# Designing a minibinder for NapD

The target is the bacterial chaperone NapD.

Target sequence: MNISSIVVKTRPEHLDAVKASLAGVDLCDLHFSDELGRIVVTVEGTDDADETAKLKIIQALPHVIGADFSYTYSGDEQE

Starting binder: NEELFEAVREFIREKFEKLGPALQQFTAQLKAAAEDDEDAREIINEILDQMLEQMLAQIGRAIQLIKEIASQ

Folding the sequences together gives this model.
Amino acid sequence: MNISSIVVKTRPEHLDAVKASLAGVDLCDLHFSDELGRIVVTVEGTDDADETAKLKIIQALPHVIGADFSYTYSGDEQE
Amino acid sequence: NEELFEAVREFIREKFEKLGPALQQFTAQLKAAAEDDEDAREIINEILDQMLEQMLAQIGRAIQLIKEIASQ
Repeated sequence: MNISSIVVKTRPEHLDAVKASLAGVDLCDLHFSDELGRIVVTVEGTDDADETAKLKIIQALPHVIGADFSYTYSGDEQE
Repeated sequence: NEELFEAVREFIREKFEKLGPALQQFTAQLKAAAEDDEDAREIINEILDQMLEQMLAQIGRAIQLIKEIASQ
């Protein structure tokens, strides 16, 4: 299982709408947003493909200018 | 390990609760200070992006350290 942060960018006037859309994304928690239209969420996935599918969902939301993974913490690394 | 993932989730929430408001306020102050100066806005946006990325990286490094300690 992986937990990754995604930085989502939108126009400031659409910030609330994008936050509402993000609330509908499964295993996606909103942690931060600001007046520049930056939003930080975390997503949880069973593997990299599951997290990538969630990133694509977020990238397709209305008013999202861009979304990219910033940092990944993977629980699947064996030690 | 489910206990480790719960601890990671709580750590992330706690860090954003403690640091997020200050970053939001600092963002608002720098944006206001730049007004309509396009060169200043670009520099300030870059600084603020770097600060956010550094905060995310610090959280990630702390989580990695916690995982390493727990595995000893």

All structures and binding outcomes here are computer predictions, not laboratory measurements.

## Variant 1

What do Phe5Tyr and Thr27Ala, both in the binder's first helix, do to the starting design?

Prediction: Affinity falls, so the starting design remains the incumbent, the best so far. Phe5 lies against the target's Met1 and Ile3. Tyrosine keeps those contacts, reaches target Tyr73, and hydrogen-bonds to Glu44 and the Asn2 backbone. Alanine, however, gives up Thr27's contacts with target Asp34 and Leu36, and binder Lys31 and Glu53 lose hydrogen bonds. Neither swap can be blamed alone.

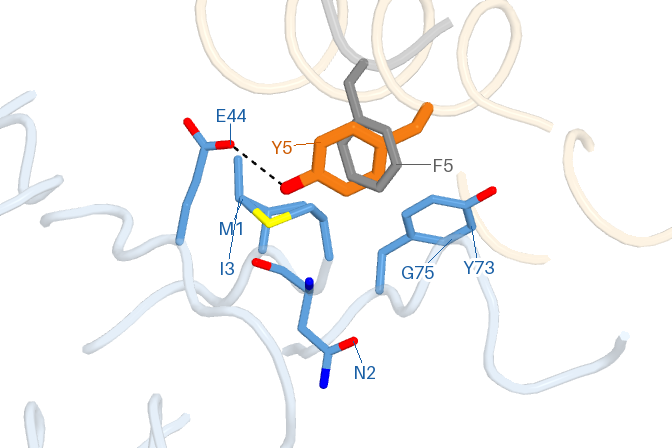
Phe5Tyr, with the old side chain gray, the new one orange, and target residues including Met1, Asn2, Ile3 and Glu44 blue. Throughout, dashed lines are the polar contacts of just the one model drawn; a bond that most other predictions lack is treated as absent in the text.

## Variant 2

How does the binder fare with Ala7Ile, Ile12Met and Thr27Ala in helix 1?

Prediction: Affinity is about unchanged, and the incumbent stays. Position 7 makes no lasting target contact with either side chain. Methionine shifts position 12 from the target's His31 and Thr42 to its strand residues Ile3 and Ser5. Ala27 again lets go of the target, so that loss is tolerable in this combination.

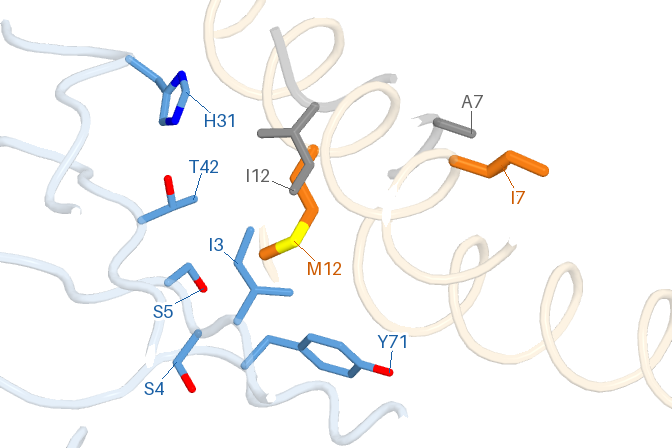
Ile12Met and Ala7Ile, with target Ile3, Ser5, His31 and Thr42.

## Variant 3

Does Ser71Val, near the end of the binder's second helix, matter?

Prediction: Binding is expected to stay much the same, and the swap is not kept. Serine only grazes target Glu79, and valine finds no regular partner. Binder Ile59 gains contact with target Tyr73, to no evident benefit.

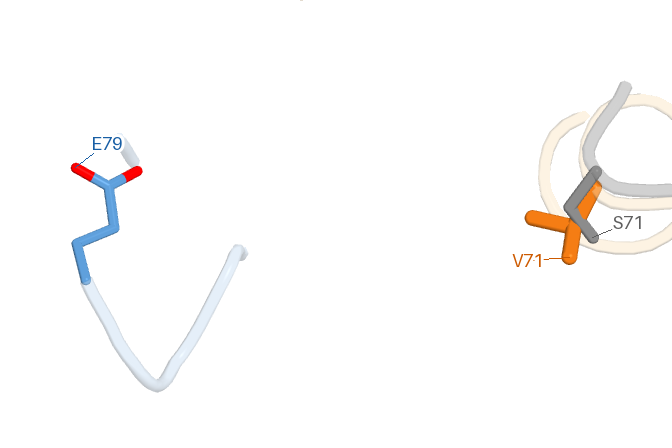
Ser71Val beside target Glu79.

## Variant 4

What follows from Leu52Met and Arg61Lys in helix 2?

Prediction: Affinity holds level, leaving the incumbent in place. Methionine covers the same target strand residues as leucine, Phe32 and Val40, suggesting that this greasy patch accepts either. Arg61 has no stable partner, and lysine merely brushes target Tyr71.

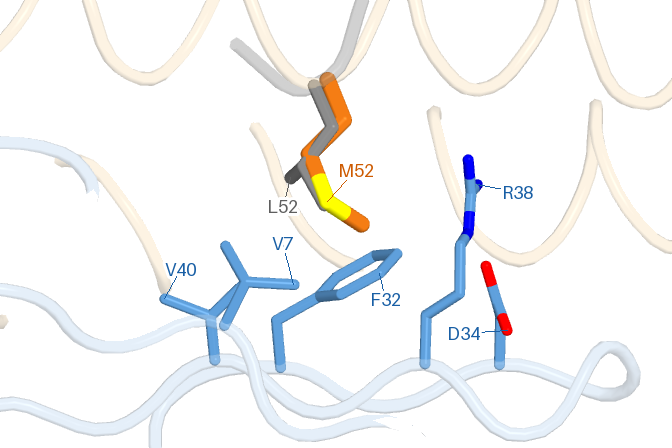
Leu52Met with target Val7, Phe32, Arg38 and Val40.

## Variant 5

What happens with Phe5Val in helix 1 and Ile63Asn in helix 2?

Prediction: The variant is predicted to bind worse and is dropped. The smaller valine keeps the target's Met1 but loses Ile3, while polar asparagine only skims the target Tyr73 ring that isoleucine rested on. Binder Asp49 also loses its salt bridge to target Lys9. Reduced hydrophobic contact is a plausible cause, though the swaps are not separated.

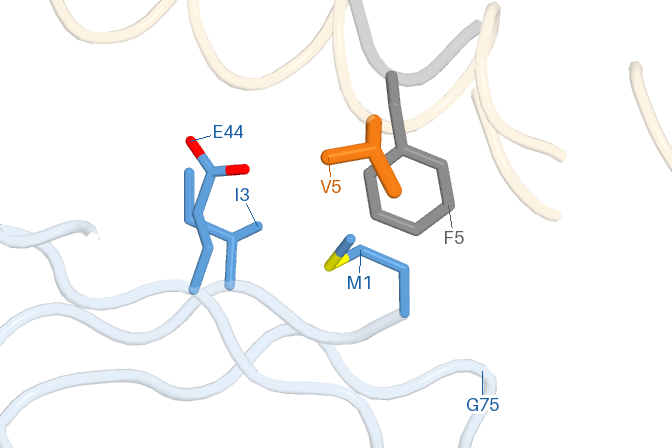
Phe5Val near target Met1, Ile3 and Glu44.

## Variant 6

How do Phe5Tyr and Lys31Ile in helix 1 combine with Gln64Glu in helix 2?

Prediction: Affinity rises, and all three swaps enter the new incumbent. Tyr5 retains the target's Met1 and Ile3, adds Asn2, and offers Glu44 a hydrogen bond that phenylalanine cannot make. Ile31 trades lysine's hydrogen bond to the target Glu35 backbone for nonpolar contact along the Glu35–Leu36 loop. Glu64 loses glutamine's faint contacts with target Tyr73 and Glu77. Tyr5 also appears in variant 1, so the credit belongs to the combination.

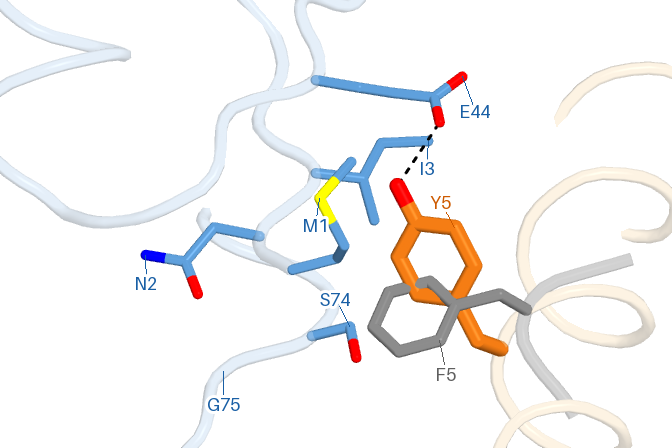
Phe5Tyr among target Met1, Asn2, Ile3 and Glu44.

## Variant 7

What is the effect of Val8Phe and Ala28Arg in helix 1?

Prediction: The pair is expected to hurt and is discarded. Arg28 forms a salt bridge with target Glu35, which alanine scarcely reached. Yet the larger Phe8 only grazes target Ile3, losing valine's light contact with Tyr73, and binder Tyr5 loses its hydrogen bond to Glu44. A new salt bridge does not guarantee a better design.

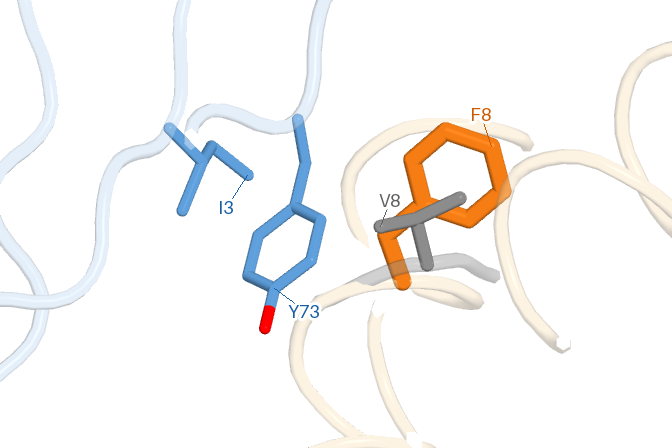
Val8Phe near target Ile3 and Tyr73.

## Variant 8

Where do Phe16Leu and Gly20Leu in helix 1, plus Lys67Arg in helix 2, leave the binder?

Prediction: Affinity is essentially the same, so none is adopted. Of Phe16's target partners, His31, Phe32 and Val40, leucine keeps only His31. Leu20 takes over the others, where glycine had hardly any contact. Arg67 moves lysine's hydrogen bond from the target Tyr73 backbone to that of Thr72. Contacts seem mainly to be redistributed.

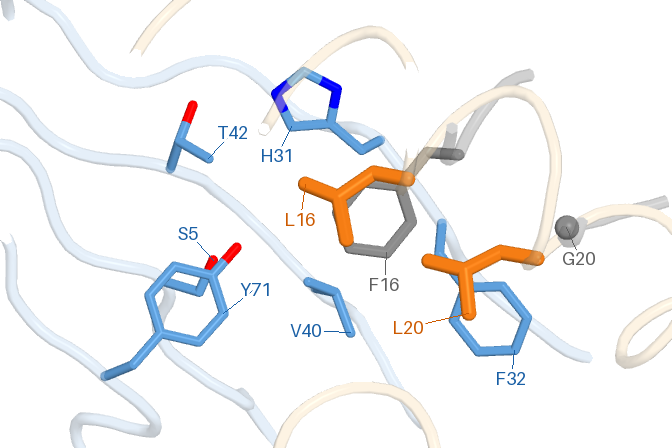
Phe16Leu and Gly20Leu over target His31, Phe32 and Val40.

## Variant 9

What does Gln24Glu in helix 1 do by itself?

Prediction: Affinity falls, and the incumbent stands. Glutamine lies against target Phe32 and hydrogen-bonds to the Ser33 backbone. Glutamate loses both interactions and sits against target Asp34. Placing a negative charge beside an acidic residue is the likely problem.

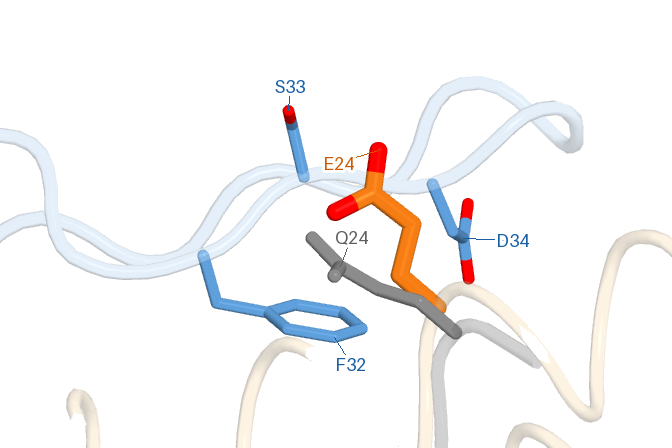
Gln24Glu with target Phe32, Ser33 and Asp34.

## Variant 10

How does helix 1 respond to Leu23Tyr, Gln24Leu and Ile31Leu?

Prediction: Binding is expected to be no better or worse, and the swaps are left behind. Tyr23 keeps leucine's contact with target Phe32 and adds a hydrogen bond to Asp34. Leu31 meets the same target loop as isoleucine. Leu24 loses the Ser33 hydrogen bond and moves against Asp34, as glutamate did, but carries no charge. This fits repulsion as the trouble in variant 9, although Tyr23 may be compensating.

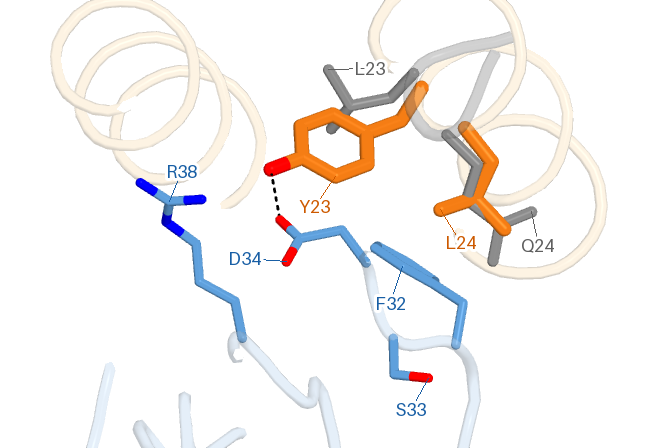
Leu23Tyr and Gln24Leu near target Phe32, Ser33 and Asp34.

## Variant 11

Does Asn1Ser, at the binder's N-terminus, make a difference?

Prediction: The swap is expected to help, and it joins the incumbent. Neither residue holds a lasting contact with the target, and the only other change is that binder Ile12 leaves target Tyr73. The contacts do not explain the gain.

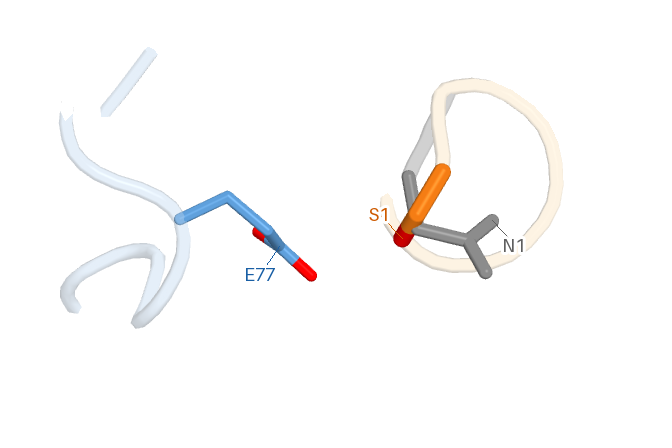
Asn1Ser with target Glu77.

## Variant 12

What comes of reversing a charge early in helix 1 with Glu2Arg?

Prediction: This variant is predicted to bind worse, so Glu2 stays. Glutamate has no regular target partner, and arginine only brushes target Glu79 without forming a salt bridge. The contacts offer no clear cause.

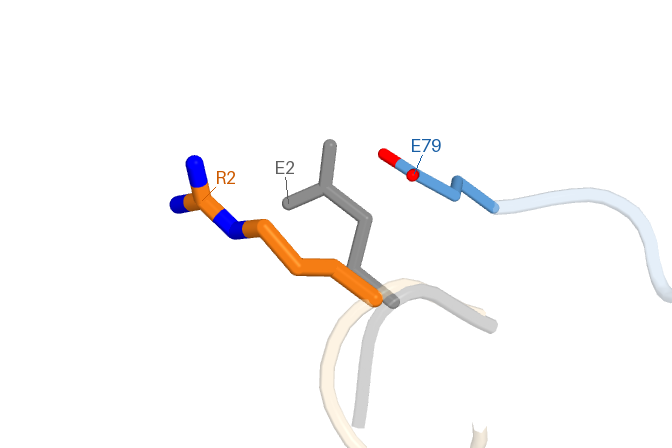
Glu2Arg near target Glu79.

## Variant 13

What do Arg9Gln and Thr27Leu in helix 1 do together?

Prediction: Affinity falls sharply, and both are rejected. In the incumbent, Arg9 forms a salt bridge with target Glu44, and Thr27 touches Asp34 and Leu36. The variant cannot be placed reliably on the target, so its contacts are unknown. Neutral glutamine cannot preserve the charge pair, and leucine might crowd its site, but either explanation is conjecture.

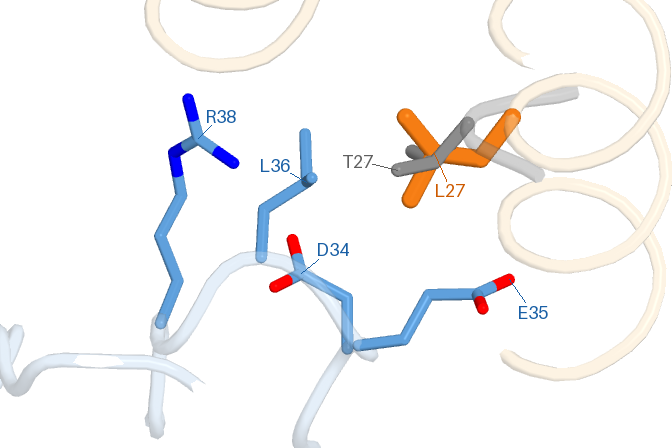
Thr27Leu with target Asp34, Glu35, Leu36 and Arg38.

## Variant 14

How does the binder take Val8Ile, one extra carbon in helix 1?

Prediction: The swap is expected to hurt, and valine is retained. Val8 rests on target Tyr73, whereas isoleucine only skims Tyr73 and Ile3. Together with variant 7, this suggests that extra bulk fits poorly here.

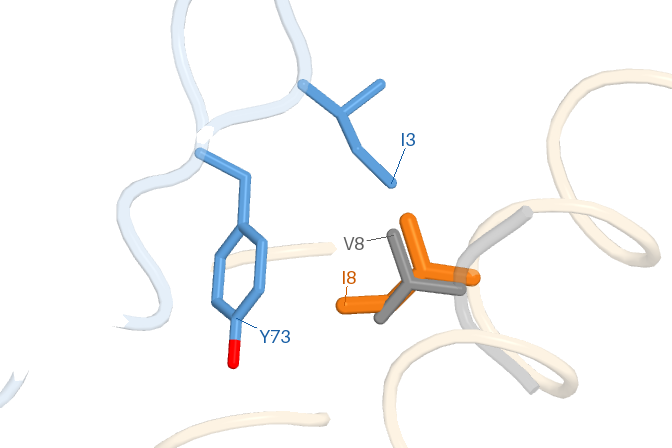
Val8Ile beside target Ile3 and Tyr73.

## Variant 15

What happens with Ile12Trp in helix 1 and Gly60Phe in helix 2?

Prediction: The variant is predicted to bind far worse and is set aside. Ile12 touches target Ile3 and His31; tryptophan leaves Ile3, reaches Ser5 and Thr42, and hydrogen-bonds to His31. Phe60 replaces glycine's backbone hydrogen bond to target Tyr71 with contacts to Tyr71 and Ser5. Binder Leu56 loses target Val40. With both rings arriving at Ser5, they may overfill the space against the target's strands.

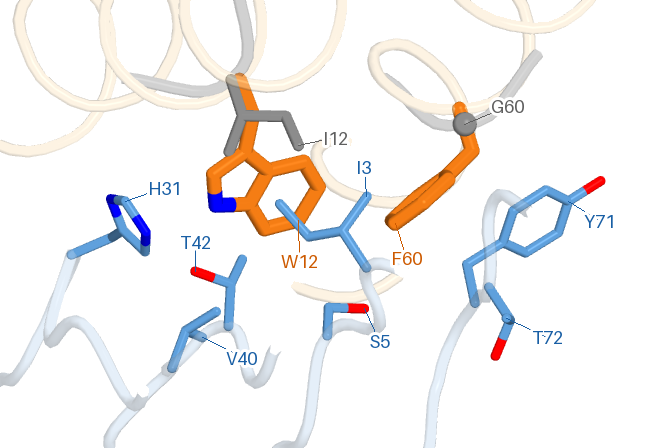
Ile12Trp and Gly60Phe around target Ser5, His31, Thr42 and Tyr71.

## Variant 16

What results from Phe16Leu in helix 1 with Glu35Arg in the binder's connecting loop?

Prediction: Affinity rises, and both swaps pass into the incumbent. Unlike in variant 8, Leu16 keeps all of phenylalanine's target partners: His31, Phe32 and Val40. Binder Leu19 gains Phe32 as Gln24 leaves it, and Tyr5 hydrogen-bonds to the target Asn2 backbone. Binder position 35 has no stable contact before or after, though a positive charge might suit this acidic target. Neither swap is tested alone.

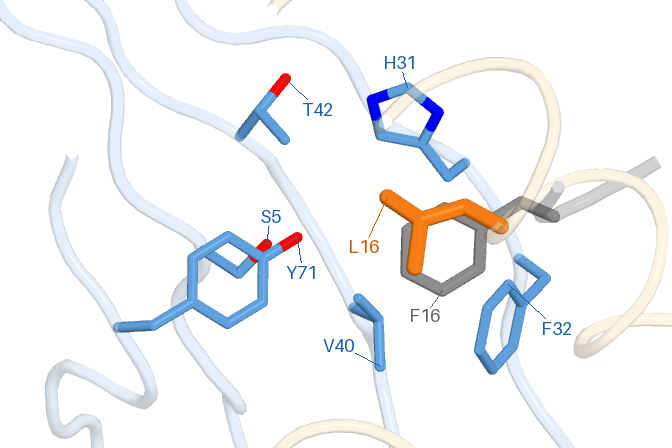
Phe16Leu against target His31, Phe32 and Val40.

## Variant 17

How does Leu4Lys, early in helix 1, affect the binder?

Prediction: It is expected to hurt, so leucine stays. Leu4 lightly touches target Tyr73. Lysine also grazes Glu77 but forms no salt bridge, and binder Leu23 loses contact with target Asp34. These small shifts leave the cause uncertain.

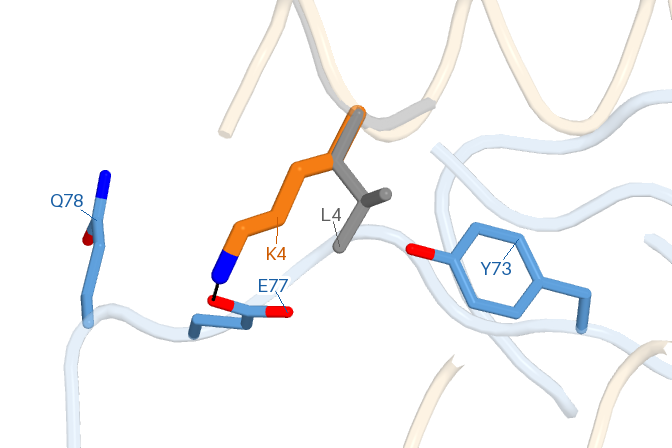
Leu4Lys near target Tyr73 and Glu77.

## Variant 18

What does the charge reversal Arg13Glu do in helix 1?

Prediction: Affinity drops steeply, and the incumbent is kept. Arginine only brushes target His31. Glutamate sits more firmly against it but comes close to target Asp29, and binder Arg9 loses its salt bridge to Glu44. Repulsion and the broken charge pair probably account for the loss.

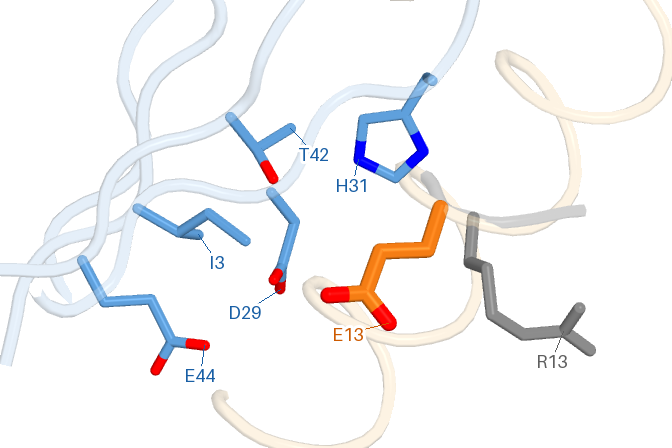
Arg13Glu with target Asp29, His31 and Glu44.

## The best design

Variant 16 is the overall best, carrying Asn1Ser, Phe5Tyr, Phe16Leu, Lys31Ile, Glu35Arg and Gln64Glu. It is predicted to bind far better than the starting design, with a confidently modelled interface.

Final binder: SEELYEAVREFIREKLEKLGPALQQFTAQLIAAARDDEDAREIINEILDQMLEQMLAQIGRAIELIKEIASQ

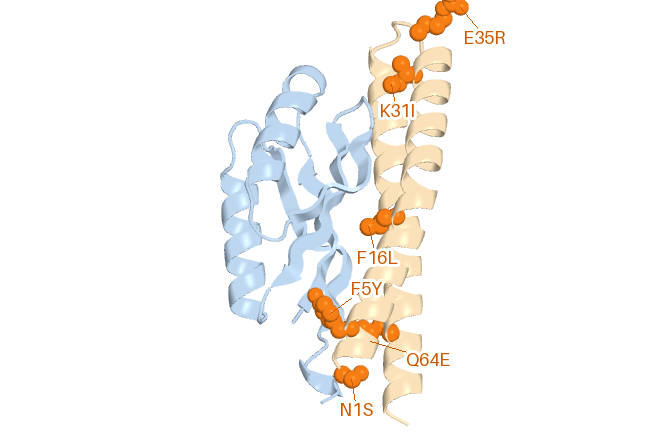
The final complex, with the target pale blue, the binder pale orange, and side chains that differ from the start as orange spheres.

## What NapD wants from a binder

The predictions favor medium-sized hydrophobic side chains against the target's strands. Binder Leu16, Leu19, Leu23 and Leu52 gather around target Phe32, with Leu16 and Leu52 also covering Val40. Binder Val8, Ile12, Leu56, Ile59 and Ile63 line the target's Tyr71 and Tyr73. An aromatic at binder position 5 covers target Met1 and Ile3, with tyrosine also bonding to Glu44, while isoleucine or leucine at 31 suits the target's Glu35–Leu36 loop.

Around this core, they favor matched charges: binder Arg9 with target Glu44, and binder Asp49 with target Lys9 and Arg38, the latter also hydrogen-bonded by binder Asn45. Neutral Gln24 and Thr27 on the binder supply hydrogen bonds to the target's Ser33 backbone and Asp34.

The clearest things to avoid are acidic residues at binder positions 13 and 24, extra bulk at 8, and positive charges at 2 and 4. Combined swaps also warn against large rings at both 12 and 60, shrinking 5 while making 63 polar, and removing Arg9's charge while enlarging 27.